Designing a small helical binder for a Rothia DUF86 protein

How can a small protein cover a surface that is both oily and charged? This site on a DUF86 domain-containing protein from Rothia mixes aromatic rings and a methionine with acids and arginines, so a binder must bury nonpolar surface without stranding charges.

The target sequence: MSRPIELRLMDIQEAIDSCFRYQKYLEVSDTQEMALDAILRNLAIIGEAVNHLPKALKDQAPEVEWRAIVGLRNFLVHQYFSVSAEEIQDILNEDLKSLRATVENFINIGGRVEPDGARFLRELSMQEDITHDDENLSLDKPAE

The starting design, a 64-residue minibinder that meets the target with two helices: SELREEVKEAAYEVALTIMDAELALIREIERTGLDEEKRRRVRELDEKMRALKRAYDAFMEAHP

A model of the two together, with the target as the first chain:
């Protein structure tokens, strides 16, 4: 509730980076089971953190499968003992790749602005992505 | 059933605790390398997870 959006984005980035960093240990028999568990833990962290992101921010990146990512905790509660390394690879390559790029972009926009980059990200979230057209004016029907 | 769902949630919470310990260990391995003491700790944590799975599976089989 009170954690700033910028810090939540950084939490998500760190958890995603950990998933991809541990991916190589899935190929080593001595560490495979531990690495799988470490990735599952980070997937749960990601799902919880993404659930706390504002909808308006998520709407700016519709290519990301937000519902699948938010659902990771519930999926894992029922499936964590049965998830295969192959299924984990699919999740990393199909769902987290787009999320990683999007989170990195959101962080970079805030980070390039003056010392108060938090203000910049806040303004983007509050303006509802005002484009060339005023989307609020065309919500129920265009001027046609 | 409600009892089965409560046991799933409880087992998952225990699994998360073991996974947190595994995360700490893999970070140590990345920093200092894998030696025999760390291999032993990996095996201990893996066995705790397997023991949890055995207890969970036994419960679920007995309470269809």
């Amino acid at each position: 509730m009170s954690r700033p959006i910028e810090l939540r984005l950084m939490d998500i980035q760190e958890a995603i980076d950990s998933c991809f960093r541990y991916q190589k240990y899935l190929e080593v028999s001595d560490t495979q089971e531990m690495a799988l568990d470490a990735i599952l833990r980070n997937l749960a962290i990601i799902g919880e953190a993404v659930n706390h992101l504002p909808k308006a921010l998520k709407d700016q990146a519709p290519e990301v499968e937000w519902r699948a990512i938010v659902g990771l905790r519930n999926f894992l509660v029922h499936q964590y003992f049965s998830v295969s390394a192959e299924e984990i690879q699919d999740i990393l390559n199909e769902d987290l790749k787009s999320l990683r790029a999007t989170v990195e972009n959101f962080i970079n926009i805030g980070g390039r602005v003056e010392p108060d980059g938090a203000r910049f990200l806040r303004e983007l979230s509050m303006q509802e992505d005002i484009t060339h057209d005023d989307e609020n004016l065309s919500l129920d029907k265009p001027a046609e | 059933s409600e009892l089965r769902e409560e046991v799933k949630e409880a087992a998952y919470e225990v699994a998360l605790t073991i996974m947190d310990a595994e995360l700490a260990l893999i970070r140590e391995i990345e920093r200092t390398g894998l030696d025999e003491e760390k291999r032993r700790r990996v095996r201990e944590l893996d066995e705790k997870m397997r023991a949890l799975k055995r207890a969970y599976d036994a419960f679920m089989e007995a309470h269809p």

Every structure and every effect on binding described here is a computed estimate, untested in the laboratory. Mutations are always in the binder, and each mutant is compared with the working design, the best so far.

What do Y12E and D46E do together? Y12 lies against target L76, V77 and Y80, while D46 sits near the like charges of target E33 and D37. The mutant is predicted to bind far worse. E12 reaches only target V77, and E46, despite a hydrogen bond to the target M34 backbone, remains beside E33. Lost aromatic packing and continued repulsion are plausible causes.

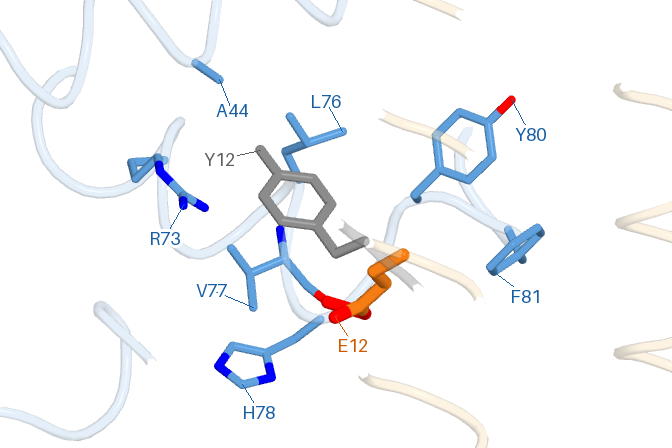
Y12E near target L76, V77 and Y80, with the old side chain gray, the new one orange and target residues blue. These views use one predicted model apiece and draw its polar contacts as dashes; the text follows the consensus of the predictions, so the two can differ.

How does M19Y fare with Y56F? M19 nestles among target D37, L40, R41 and Y80, and Y56 touches target F81. The calculation strongly disfavors the pair and finds no reliable placement for the binder. Y56F only removes a hydroxyl, so a rigid ring in the flexible methionine's place is the likelier problem, though neither mutation is tested alone.

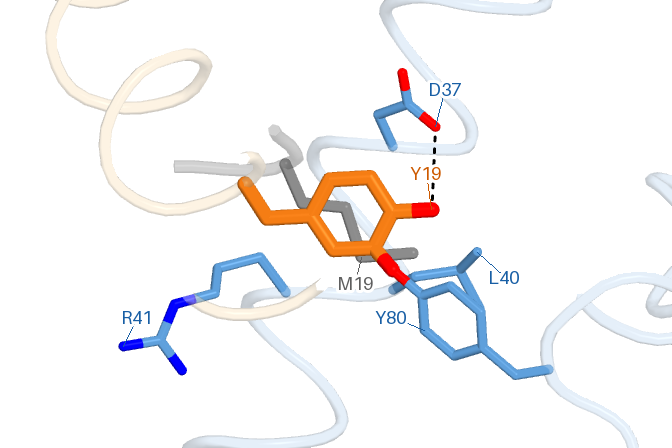
M19Y among target D37, L40, R41 and Y80.

What about M19F with E22L? Besides replacing the same methionine, this removes an acid that rests against target M34 and the like-charged D37. The mutant scores far below the working design, and its position on the target is uncertain. Any relief of repulsion is apparently outweighed, perhaps because a ring fits poorly at binder position 19.

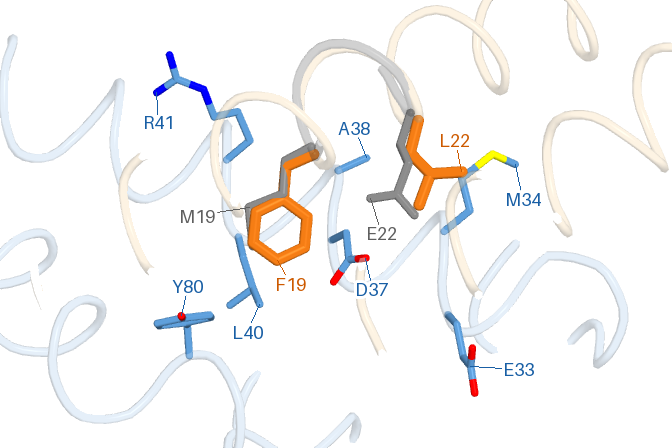
M19F and E22L laid onto the earlier design's pose, near target M34, D37, R41 and Y80.

What happens with E22R and L52M? E22 neighbors target M34 and D37, and L52 leans on target F81. Together they are predicted to impair binding greatly, leaving no dependable model of the complex. Arginine could in principle pair with target D37, but opposite charges help only if the geometry suits them.

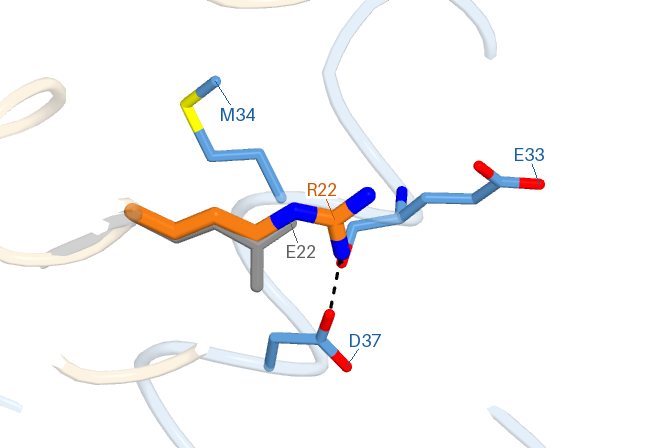
E22R beside target E33, M34 and D37.

And if E22R comes with L16V? This time the charge reversal near target D37 accompanies a change to a leucine that touches target R41. The mutant is far inferior by the score, with no settled binding arrangement. Suspicion falls on the shared arginine, although valine, shorter than leucine and less suited to helices, may impose its own cost.

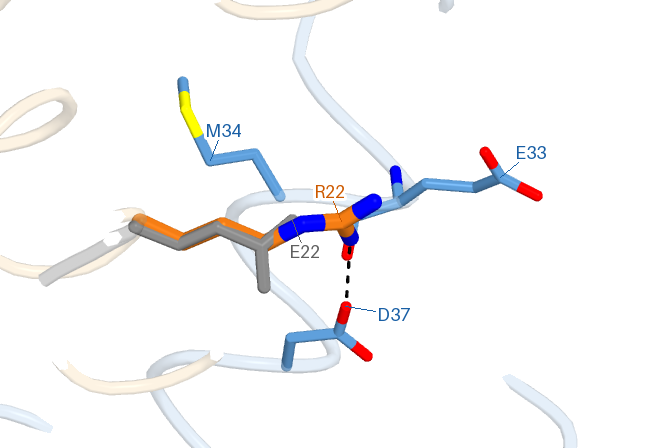
E22R in this mutant, with target E33, M34 and D37.

Where do D46F and Y56K lead? D46 faces the acidic target E33 and D37, and Y56 contacts target F81. The mutant is predicted to bind worse. F46 settles against target E33 and M34, but K56 finds no lasting partner, and binder Y12 loses touch with target Y80. Weaker packing around the target's aromatic loop may outweigh removing the acid.

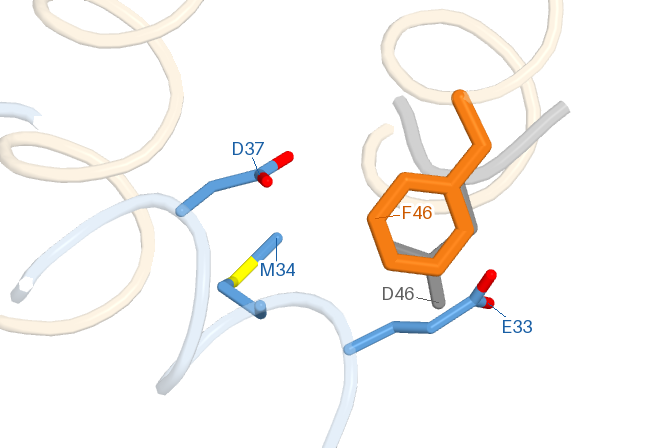
D46F next to target E33, M34 and D37.

How does the design respond to D20S and I29Q? D20 forms a salt bridge with target R41, and I29 rests on target M34. The score falls far below the working design's, and the binder cannot be placed with confidence. Serine cannot supply the charge and glutamine is more polar than isoleucine, so either could be responsible.

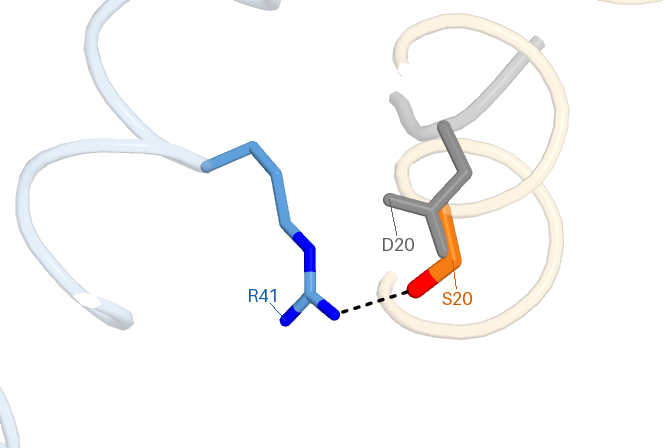
D20S opposite target R41.

What follows from E13K with I26N? E13 has no steady partner on the target, whereas I26 fits among target Y22, Y25, M34 and A35. This combination is heavily disfavored by the calculation, which yields no trustworthy complex. A polar amide probably suits that nonpolar patch poorly, though the charge reversal may contribute.

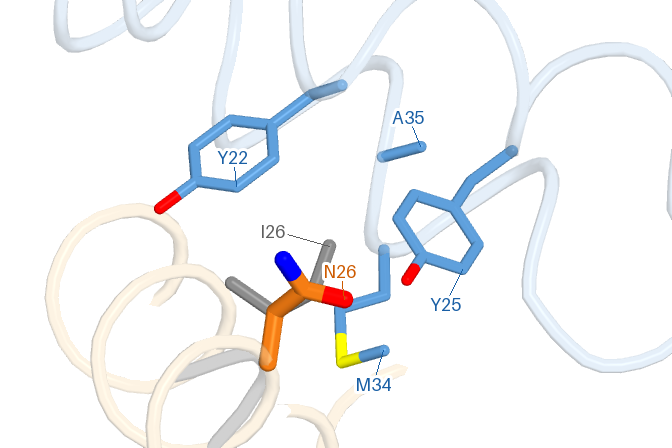
I26N laid onto the earlier design's pose, among target Y22, Y25, M34 and A35.

What is the effect of L23F and K53Q? L23 contacts target Y22 and A38, and K53 lies along target F81. Binding is predicted to be much worse, with the binder's placement unresolved. Phenylalanine may crowd the leucine's space, and glutamine offers the target's ring less hydrocarbon chain than lysine does.

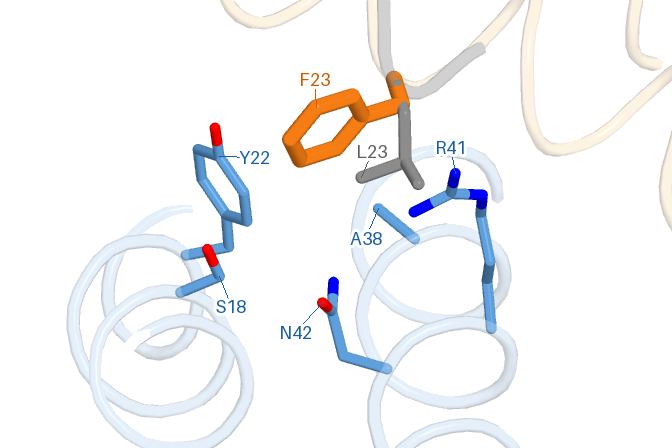
L23F near target Y22, A38 and R41.

How do I26Y and I29W compare with the isoleucines they replace? Both originals touch target M34, and I26 also meets target Y22, Y25 and A35. The mutant ranks as far inferior, and no convincing bound arrangement emerges. Two large rings on neighboring helical turns may be more than this patch can hold.

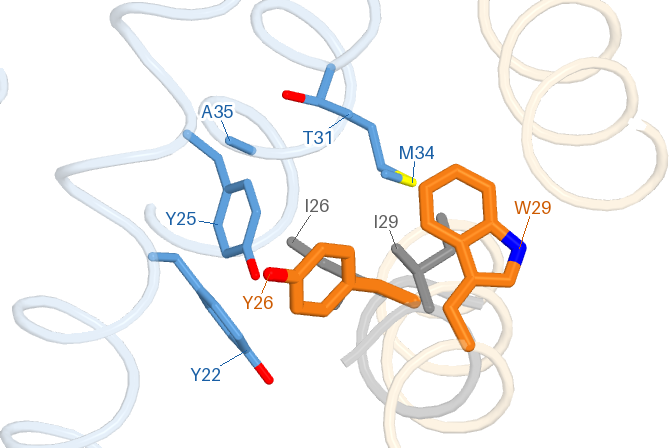
I26Y and I29W laid onto the earlier design's pose, by target Y22, Y25 and M34.

What about L23I with I26W? L23 and I26 share target Y22, with the leucine also reaching target A38 and the isoleucine target Y25, M34 and A35. The mutations are predicted to impair binding. W26 keeps its predecessor's partners, adds target T31 and hydrogen-bonds to the target M34 backbone. However, I23 trades target Y22 for R41, and binder E30 slips off target Y25. A ring can evidently be modeled here, but perhaps at its neighbors' expense.

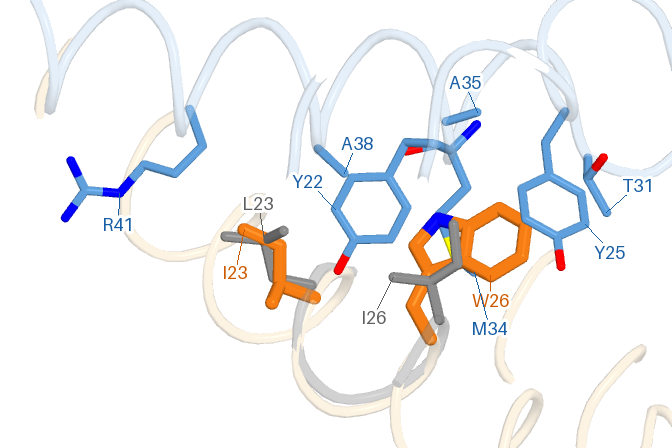
I26W and L23I against target Y22, Y25, T31, M34, A38 and R41.

What comes of A11I and K53F? The backbone of A11 hydrogen-bonds to target Y80, and K53 contacts target F81. The mutant scores far below the working design and lacks a well-defined position. Added bulk beside this target loop may disturb the fit, but the two effects cannot be separated.

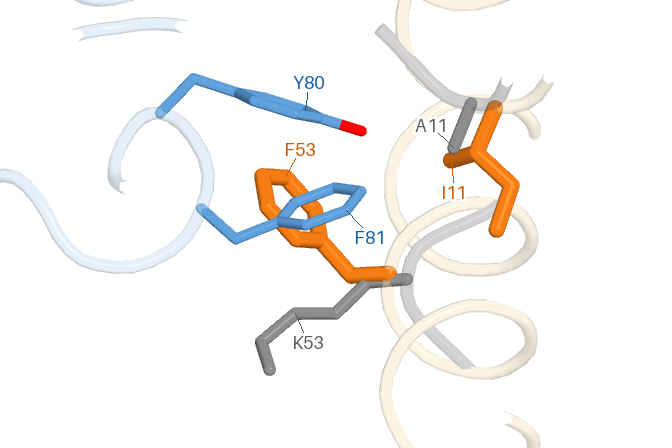
K53F and A11I laid onto the earlier design's pose, beside target Y80 and F81.

What do E6A and A21P do? Neither E6 nor A21 makes steady contact with the target. The mutant is predicted to bind far better and becomes the working design. The new residues make no steady contact either. Elsewhere, binder I29 gains target Y25 and binder L34 gains target T31, while binder A11 loses its hydrogen bond and binder M19 loses target D37 and L40. Proline often bends a helix and might reposition this one, but the contacts do not explain the gain or assign it to either mutation.

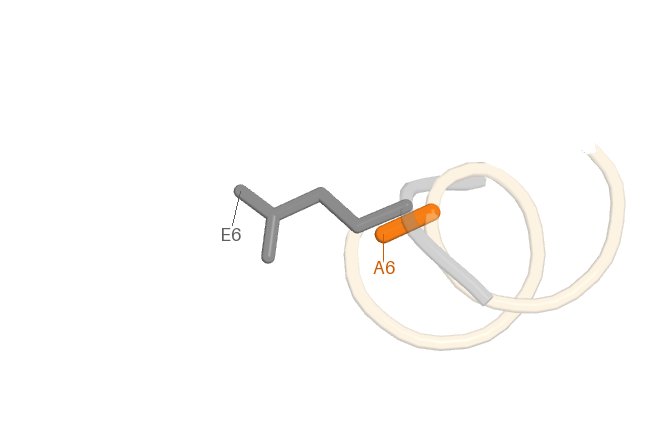
E6A, with no target residue close enough to be drawn.

How do M49Y and A62E fare on this background? M49 now touches target Y80, and A62 has no regular target partner. The calculation disfavors them by a wide margin. Y49 reaches both target Y80 and F81, and E62 still has no partner, but binder Y12, L23 and I29 lose target Y80, R41 and Y25, respectively. The larger ring may shift the binder, costing more than it adds.

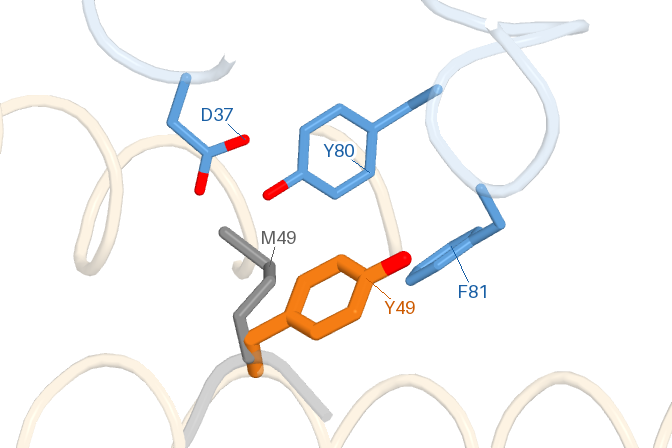
M49Y near target D37, Y80 and F81.

What happens with Y12A and M19Q? Y12 covers target L76, V77 and Y80, and M19 lies against target R41 and Y80. The mutant is predicted to bind much worse, and its docking is unreliable. Removing a ring and making the methionine polar probably strips nonpolar cover from target Y80.

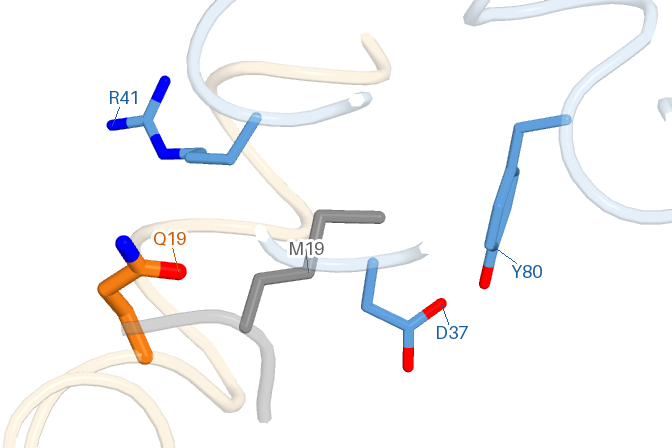
M19Q laid onto the earlier design's pose, near target D37, R41 and Y80.

How about A11F with D46N? A11 only grazes target Y80 and F81, while D46 presses against the like-charged target E33. The mutant is superior by the score, and both mutations join the working design. F11 merely brushes target F81, and N46 keeps the E33 contact without the charge. Relief of repulsion with little change in size is a plausible reason, though D46N is not isolated.

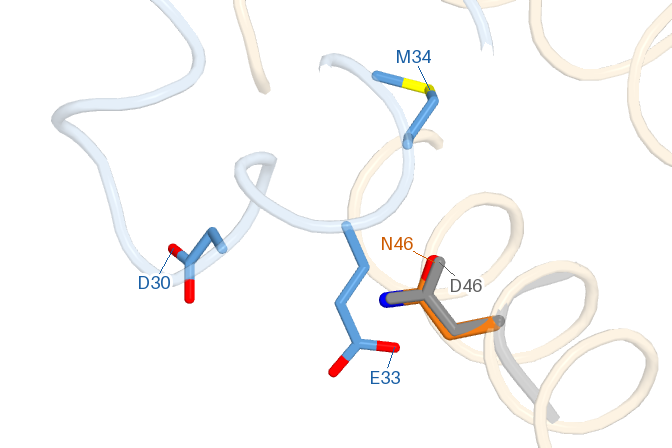
D46N beside target D30, E33 and M34.

What do F11A and E22Q change? F11 has only marginal contact with target F81, and E22 touches target M34 and the like-charged D37. The score is about the same, so the working design stays. A11 still skims target F81, Q22 hydrogen-bonds to target D37, and binder I29 loses target M34. This hints that the phenylalanine matters little, unless the two mutations offset each other.

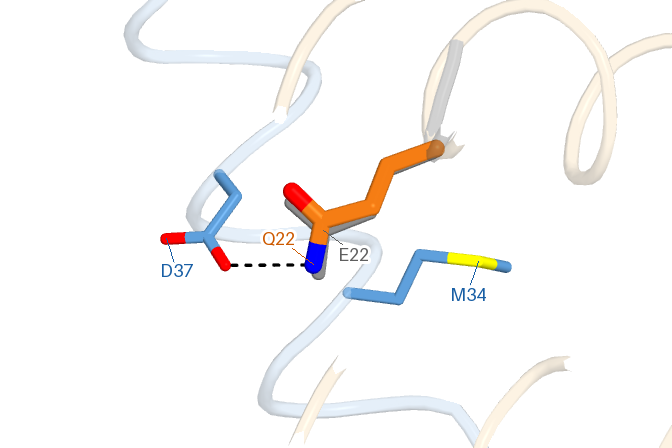
E22Q next to target M34 and D37.

Which design is best overall? It carries E6A, A11F, A21P and D46N, has a confidently modeled interface, and is predicted to bind far better than the start.

Its sequence: SELREAVKEAFYEVALTIMDPELALIREIERTGLDEEKRRRVRELNEKMRALKRAYDAFMEAHP

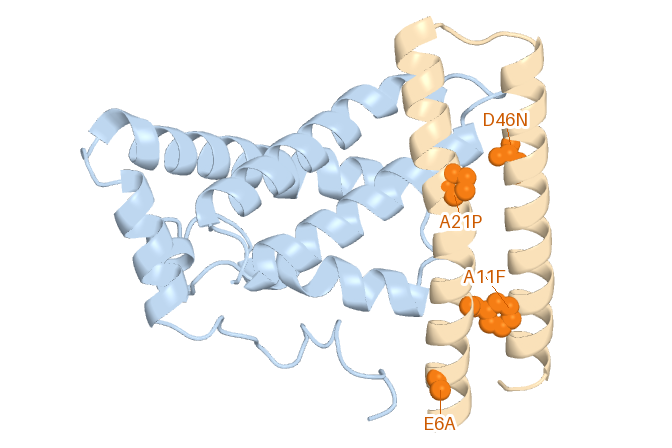
The whole final complex, target pale blue and binder pale orange, with side chains that differ from the start as orange spheres.

What does this target want from a binder? Since the mutations came in pairs, preferences at single positions are inferences. The predictions favor aliphatic side chains at binder L23, I26 and I29, over the patch formed by target Y22, Y25, M34 and A38. They favor aromatic Y12 and flexible M19 and M49 around target Y80, with binder L52, K53 and Y56 against target F81.

Around this packing, the final model pairs binder acids E13, D20 and E30 with target R73, R41 and R21, and binder R39 and R50 with target D30 and E33. A small neutral amide appears to suit binder position 46, while position 22 appears to accept glutamate or glutamine. Binder A6 and P21 are worth keeping together, although their predicted benefit is unexplained.

The predictions argue against rings at binder positions 19, 23, 26 and 49, arginine at 22, loss of the ring at 12 or the acid at 20, and polar replacements within the nonpolar patches.